Designing a minibinder for a Novosphingobium CENP-V/GFA protein

How can a small helical protein grip a surface that mixes oily patches with charges of both signs? Nonpolar groups need to be covered snugly, while any charge that loses its water needs a partner in return. That is the problem posed by this site on a CENP-V/GFA domain-containing protein from an unclassified Novosphingobium.

Target sequence: MRILQGSCLCGACTYEVEDDFEYALICHCSQCRRATGAGSKPFAGIRAERLRVHAPERLLRYGESGESGEGERGSHDGHCARCGSLLFSLVRKQRYVHVTLGTLLDSPTIRPSAHIFAGSKADWDPICDGLPMFDAFPPD

Starting binder, 68 residues: QTLMEELFNMSLKRLRAALDAFEKRHPDFAEEVRETREAAEHEAGSPAQAHNIIAIDLMVLEQRRARR

In silico complex, binder last:
């Protein structure tokens, strides 16, 4: 199994992850845009035990409530506490991890297959890749 | 390829029903289905998030089923 290396901008936070992601998507929701500072968050999902963080004490773990500085037992974002890079998000009671693709140093085999929350897309950030776009879920 | 489009274009109600139907057809995946249902019910911060959890997980479960 090929192992991918990932890093924050400053190098203080690094991780390894198996090149066996189960899905990859591009999220345009406001939270993802604000958490990354970009027009979207390309990410890939895998079981959390397939990712190993080398120095987890160097992470700033941020939850949905806006609380910071402490990891929760539930879903949260992992940022480098020194430089701020959003490395990954733990989801589904930490059973899955969403790796922020821009923090990978090695290219994964998987490619994003769709855009989600496209109705929240920034108007200055056009989509030109031809992938399917999903805006919001249909009503009942 | 059309599986993704079918799932993401379902309503949340239809996705919940599809998840239940998958479990009935494939009882050997019952634990994975339970994990998905729990995440959609207890971790999702919105109906849209619950929808995406179920749509993504059903796509993954169908892929895993096809490999068994």
């Amino acid at each position: 199994m090929r192992i991918l290396q990932g890093s924050c901008l400053c190098g203080a936070c690094t991780y390894e992850v198996e090149d066996d992601f189960e899905y990859a998507l591009i999220c345009h929701c406001s939270q993802c845009r604000r958490a990354t500072g970009a027009g979207s968050k390309p990410f890939a999902g895998i079981r959390a035990e397939r990712l190993r963080v080398h120095a987890p004490e160097r992470l700033l773990r941020y939850g949905e409530s806006g609380e910071s500085g402490e990891g929760e037992r539930g879903s949260h974002d992992g940022h480098c506490a020194r430089c701020g890079s959003l490395l990954f998000s733990l989801v589904r009671k930490q059973r899955y991890v969403h790796v922020t693709l821009g923090t990978l140093l090695d290219s994964p085999t998987i490619r994003p297959s769709a855009h989600i929350f496209a109705g929240s897309k920034a108007d200055w950030d056009p989509i030109c890749d031809g992938l399917p776009m999903f805006d919001a879920f249909p009503p009942d | 390829q059309t599986l993704m489009e079918e799932l993401f274009n379902m309503s949340l109600k239809r996705l919940r029903a599809a998840l239940d139907a998958f479990e009935k057809r494939h009882p050997d995946f019952a634990e994975e289905v339970r994990e998905t249902r729990e995440a959609a019910e207890h971790e999702a911060g919105s109906p849209a998030q619950a929808h995406n959890i179920i749509a993504i997980d059903l796509m993954v479960l169908e892929q895993r089923r096809a490999r068994r």

Every structure and outcome here is computed, and no affinity has been measured. Each swap is made in the binder and judged against the working design, meaning the best one so far.

1. What does H51→K in helix 4 do? The design is predicted to bind far more weakly. H51 rests against the target's F137, whereas the lysine version yields no reliable bound structure. A flat ring probably suits this aromatic neighbor better than a flexible, charged chain. H51 stays.

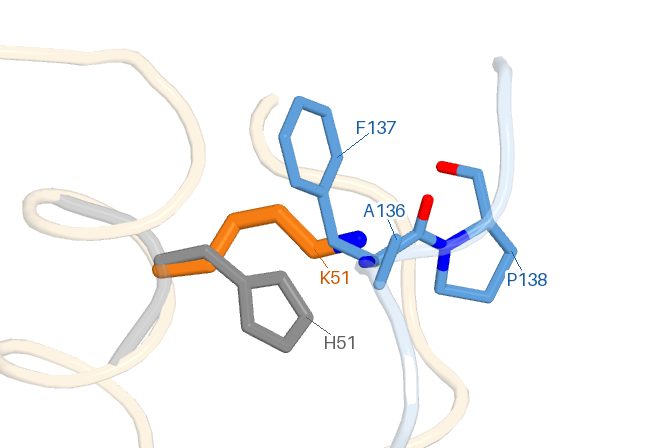
H51→K is overlaid on the earlier pose near target A136, F137 and P138, with the old side chain gray, the new one orange and target residues blue. Here and below, any dashes link polar atoms that lie close in one sampled model; the discussion ignores those that don't recur across predictions.

2. How does E43→A in helix 3 fare? It comes out far behind in the prediction. E43 lies along the target's R92 and K93 and hydrogen-bonds to their backbone. With alanine, the binder cannot be placed confidently. A methyl group has neither the reach nor the acceptor oxygens to engage this positive loop, a likely reason for the loss. E43 is retained.

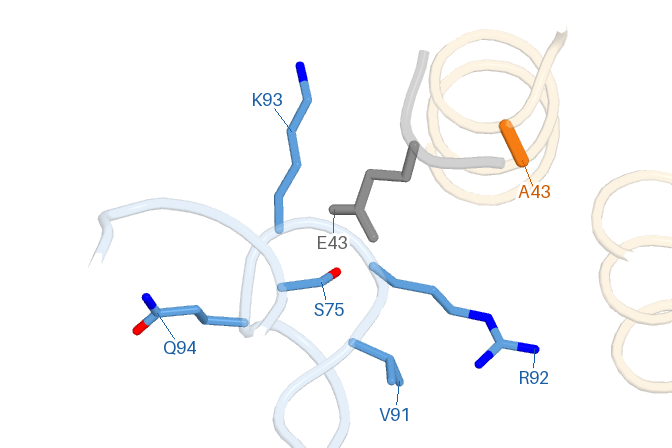
E43→A is overlaid on the earlier pose beside target V91, R92, K93 and Q94.

3. What follows from A39→S, also in helix 3? Binding is predicted to be tighter. Like alanine, serine touches the target's R92, but it adds a hydrogen bond to R95. Binder E43 also gains a salt bridge to R95, while losing its bond to the backbone of R92. Binder E35 no longer lies against R95, and binder R64 loses a hydrogen bond to target Y96. On balance, a small hydroxyl seems well suited to these arginines. S39 joins the working design.

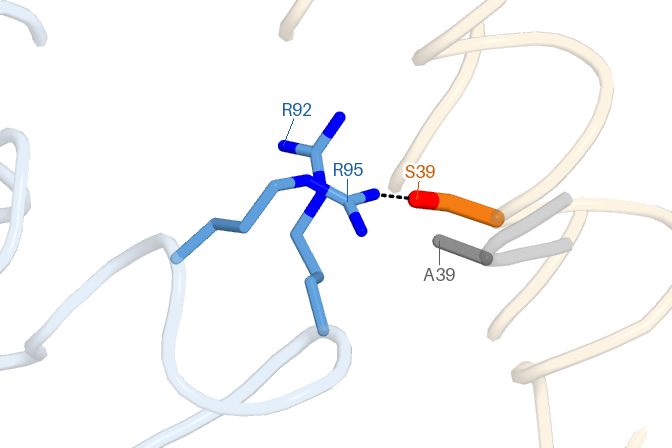
A39→S is shown with target R92 and R95.

4. What happens with T36→R, one turn earlier in that helix? The design is predicted to bind much worse. T36 only grazes the target's R92, and the arginine version has no dependable pose. Added bulk and positive charge beside a target arginine may cause crowding or repulsion. The swap is dropped.

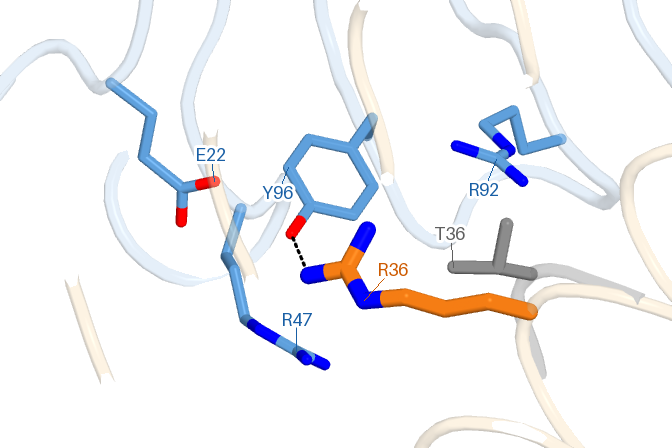
T36→R is shown with target E22, R47, R92 and Y96.

5. Where does D57→H in helix 4 leave the design? It comes out about level in the prediction. Aspartate forms a salt bridge with the target's R92. Histidine instead hydrogen-bonds to R92 and nestles against it, Y23 and Y96. Binder E35 gains a backbone hydrogen bond to R92, and binder V60 reaches target Y23. The new contacts may roughly repay the lost charge pair. The working design keeps D57.

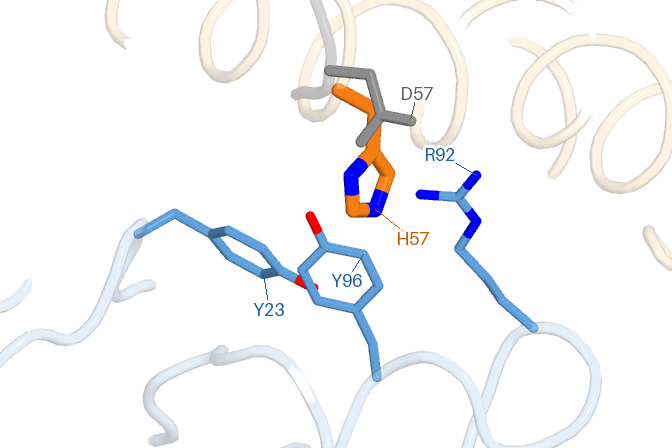
D57→H is shown with target Y23, R92 and Y96.

6. What do M4→V in helix 1 and Q63→R in helix 4 do together? The pair is predicted to bind better. M4 leans on the target's S113 and F134, while the shorter valine only brushes them, along with A114 and P132. Binder E5 shifts from F134 to P132. Q63 hardly reaches target E22, but arginine, a longer hydrogen-bond donor, bonds to its backbone. That bond could help, though neither swap is tested alone, so neither can take the credit. Both are carried forward.

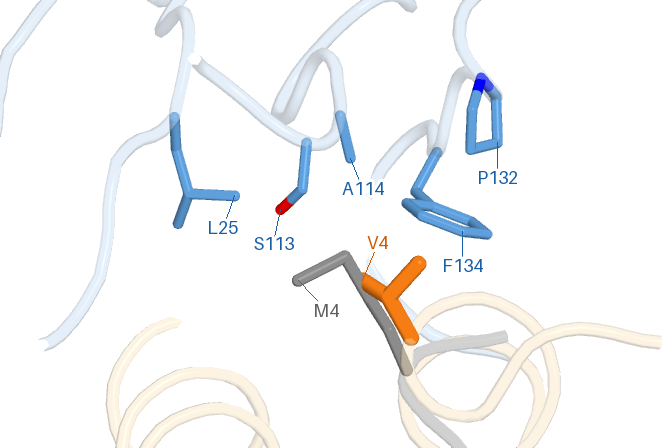
M4→V is shown with target L25, S113, A114, P132 and F134.

7. How does N9→I in helix 1 compare? Predicted binding is far weaker. Both side chains merely skim the target's F134 and P138, so the extra hydrophobicity buys no firm contact, and binder K13 loses touch with target D140. The branched isoleucine might disturb the adjoining binder loop, but the contacts do not explain so large a fall. N9 remains.

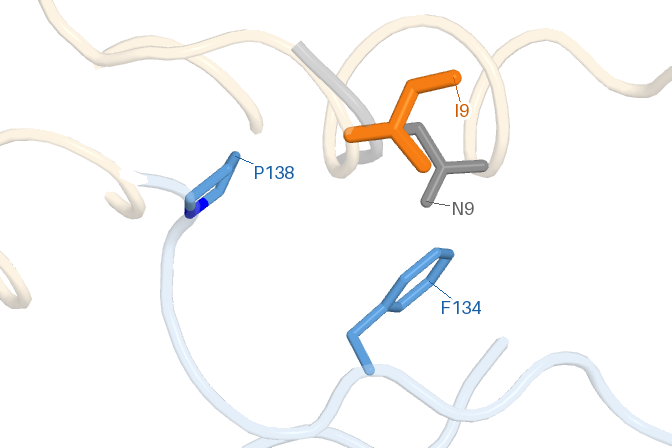
N9→I is shown with target F134 and P138.

8. What is the effect of E41→D in helix 3? The prediction is essentially unchanged. Neither residue holds a steady contact with the target, and the swap preserves the negative charge while shortening the chain by one carbon. The working design keeps E41.

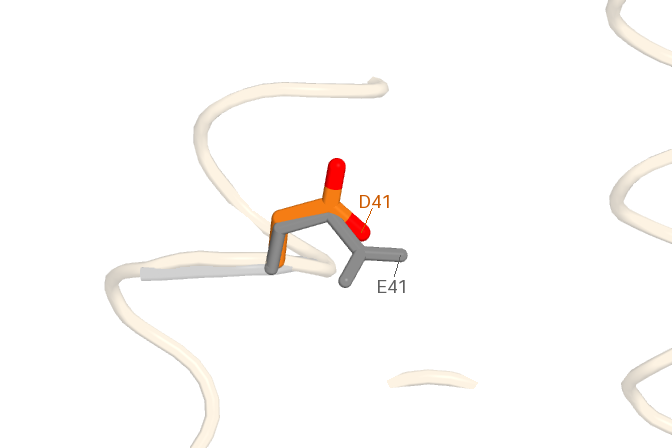
E41→D is shown with no target residue close enough to draw.

9. What about E6→R in helix 1? The design is predicted to bind about as well as before. The charge reverses, but neither side chain engages the target, so there is no interface pairing to make or break. E6 stays.

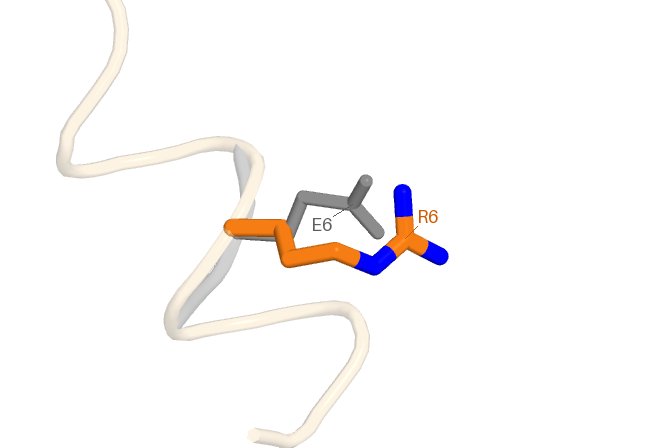
E6→R is shown with no target residue in drawing range.

10. What comes of R65→L near the end of helix 4? It comes out ahead in the prediction. Neither residue has a lasting target contact, so the interface offers no explanation. Leucine favors helices and removes one charge from an arginine-rich tail, which might help indirectly. L65 enters the working design.

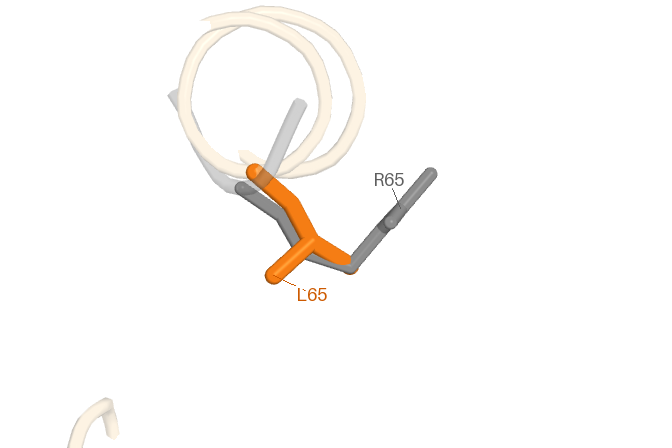
R65→L is shown with no target residue near enough to include.

11. How does E6→R fare with L65 now in place? Once again, predicted binding hardly moves. Position 6 still makes no steady target contact and appears to tolerate either charge. The swap is not adopted.

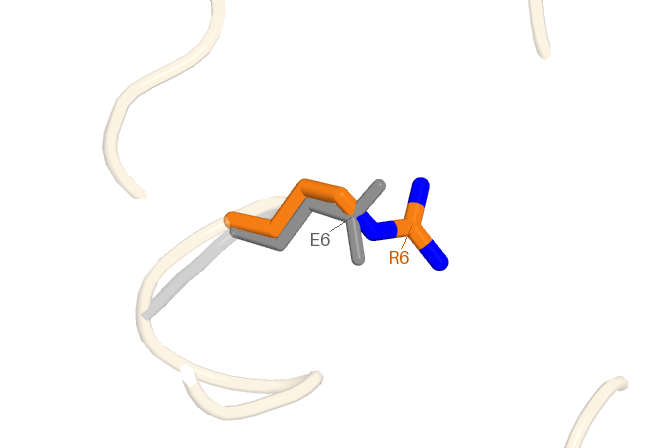
E6→R is shown again, with no target residue close enough to draw.

12. What does L7→F in helix 1 bring? The design is predicted to bind more tightly. Neither leucine nor phenylalanine touches the target consistently, but binder R63 regains its hydrogen bond to the backbone of target E22, a contact that comes and goes between designs. The larger ring may settle the binder's own helices, though the contacts cannot confirm this. F7 is kept.

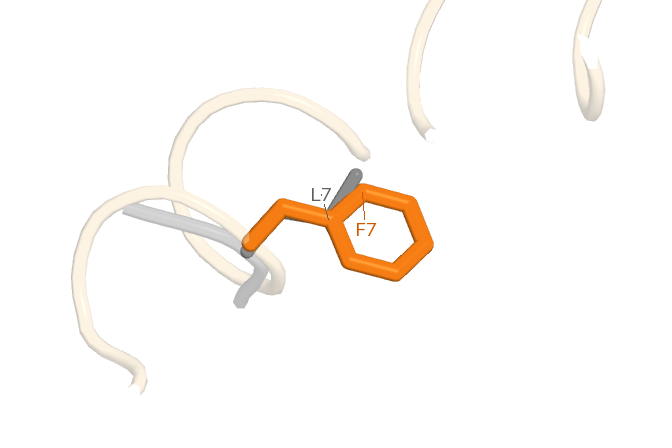
L7→F is shown with no target residue in drawing range.

13. What results from M10→F in the first loop together with K13→R in helix 2? The pair falls far behind in the prediction. Position 10 only grazes the target's P138 with either side chain. R13 keeps lysine's contact with target D140 and adds a backbone hydrogen bond. Binder E5 leaves P132 for F134 and a hydrogen bond to S113, binder F8 reaches L25, and binder R63 loses its bond to E22. These shifts suggest the binder sits differently, but they neither account for the size of the loss nor single out one swap. Both are discarded.

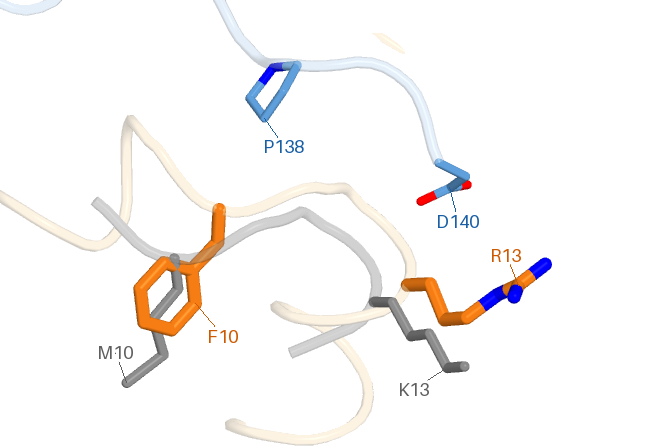
M10→F and K13→R are shown with target P138 and D140.

14. How does E35→L in helix 3 turn out? It is predicted to bind worse. Glutamate forms a salt bridge with the target's R47, whereas leucine only brushes R92 and R95. The bond from binder R63 to target E22 also disappears. A nonpolar side chain probably leaves this arginine cluster short of a negative partner. E35 stays.

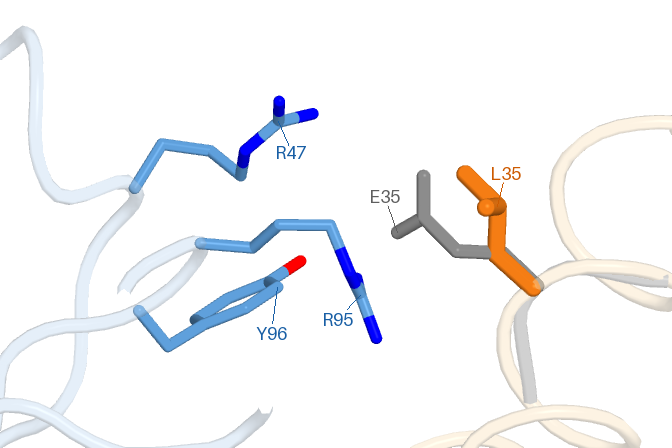
E35→L is shown with target R47, R95 and Y96.

15. What does R64→F in helix 4 do? The prediction is for much weaker binding. R64 forms a salt bridge with the target's E22, and with phenylalanine no trustworthy pose emerges. An uncharged ring cannot pair with a carboxylate, which suggests that the bridge helps anchor this end of the helix. R64 is retained.

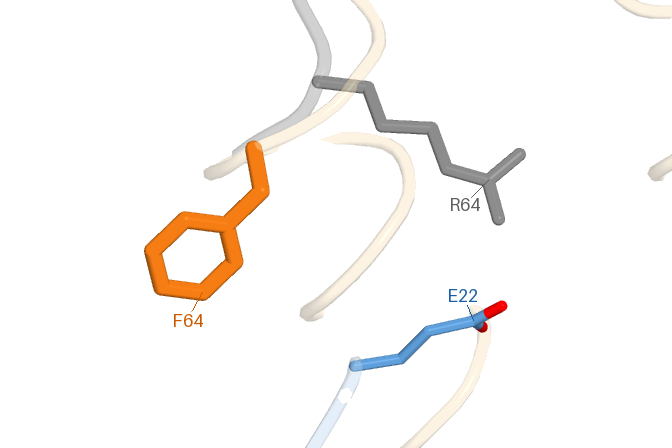
R64→F is overlaid on the earlier pose beside target E22.

16. How do A48→G and R64→D, both in helix 4, fare together? The design is predicted to bind far worse. A48 tucks its methyl group against the target's F117 and F137, while glycine just skims F137. D64 makes no steady contact and replaces target E22's positive partner with a like charge. Binder V60 also loses target Y23, and binder R63 loses its bond to E22. The result fits a need for the R64 salt bridge, as with phenylalanine, but the glycine's share cannot be separated. Neither swap is kept.

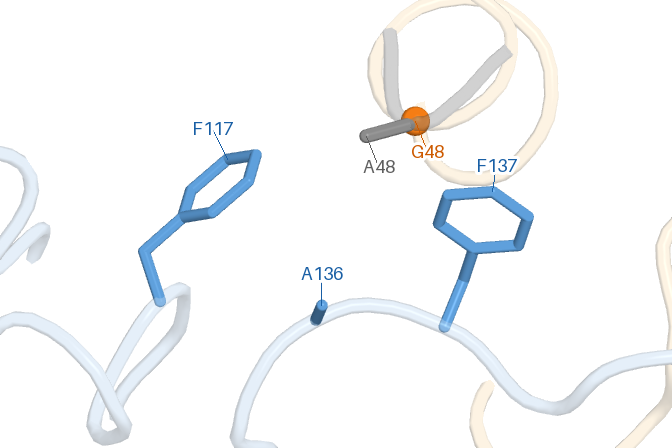
A48→G is shown with target F117, A136 and F137.

The best design overall is design 12, which carries M4→V, L7→F, A39→S, Q63→R and R65→L. It is predicted to bind far better than the starting binder, and its interface is modelled with confidence.

Final sequence: QTLVEEFFNMSLKRLRAALDAFEKRHPDFAEEVRETRESAEHEAGSPAQAHNIIAIDLMVLERRLARR

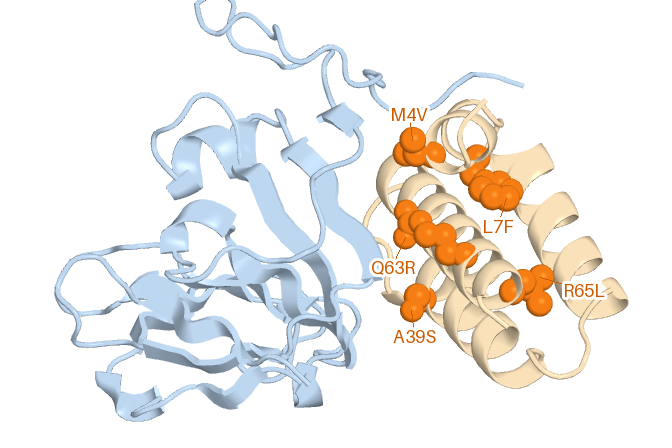
The final complex shows the target in pale blue and the binder in pale orange, with side chains that differ from the start as orange spheres.

What does this target want from a binder? At its positive patch of R47, R92, K93 and R95, the predictions favor acids and hydrogen-bond acceptors: glutamate at binder positions 35 and 43, a small serine at 39, and aspartate or histidine at 57. At the target's E22 they favor arginine at binder position 64, with R63 as a possible second partner.

The modelled nonpolar contacts call for rings and compact side chains. Binder H51, A48 and P47 gather around target F137, binder F8 covers I116 and F134, and binder I56 and V60 cover Y23 and L25 between them. Binder S11 and K13 meet target D140. Of these binder residues, only H51 is tested alone. Away from the interface, the predictions favor F7 and L65, for uncertain reasons, and tolerate the swaps tried at 6 and 41.

The predictions argue against removing the acids at 35 or 43, replacing R64 with a neutral ring or an acid, and placing arginine at 36 or lysine at 51. They also disfavor isoleucine at 9 and the combination of F10 with R13.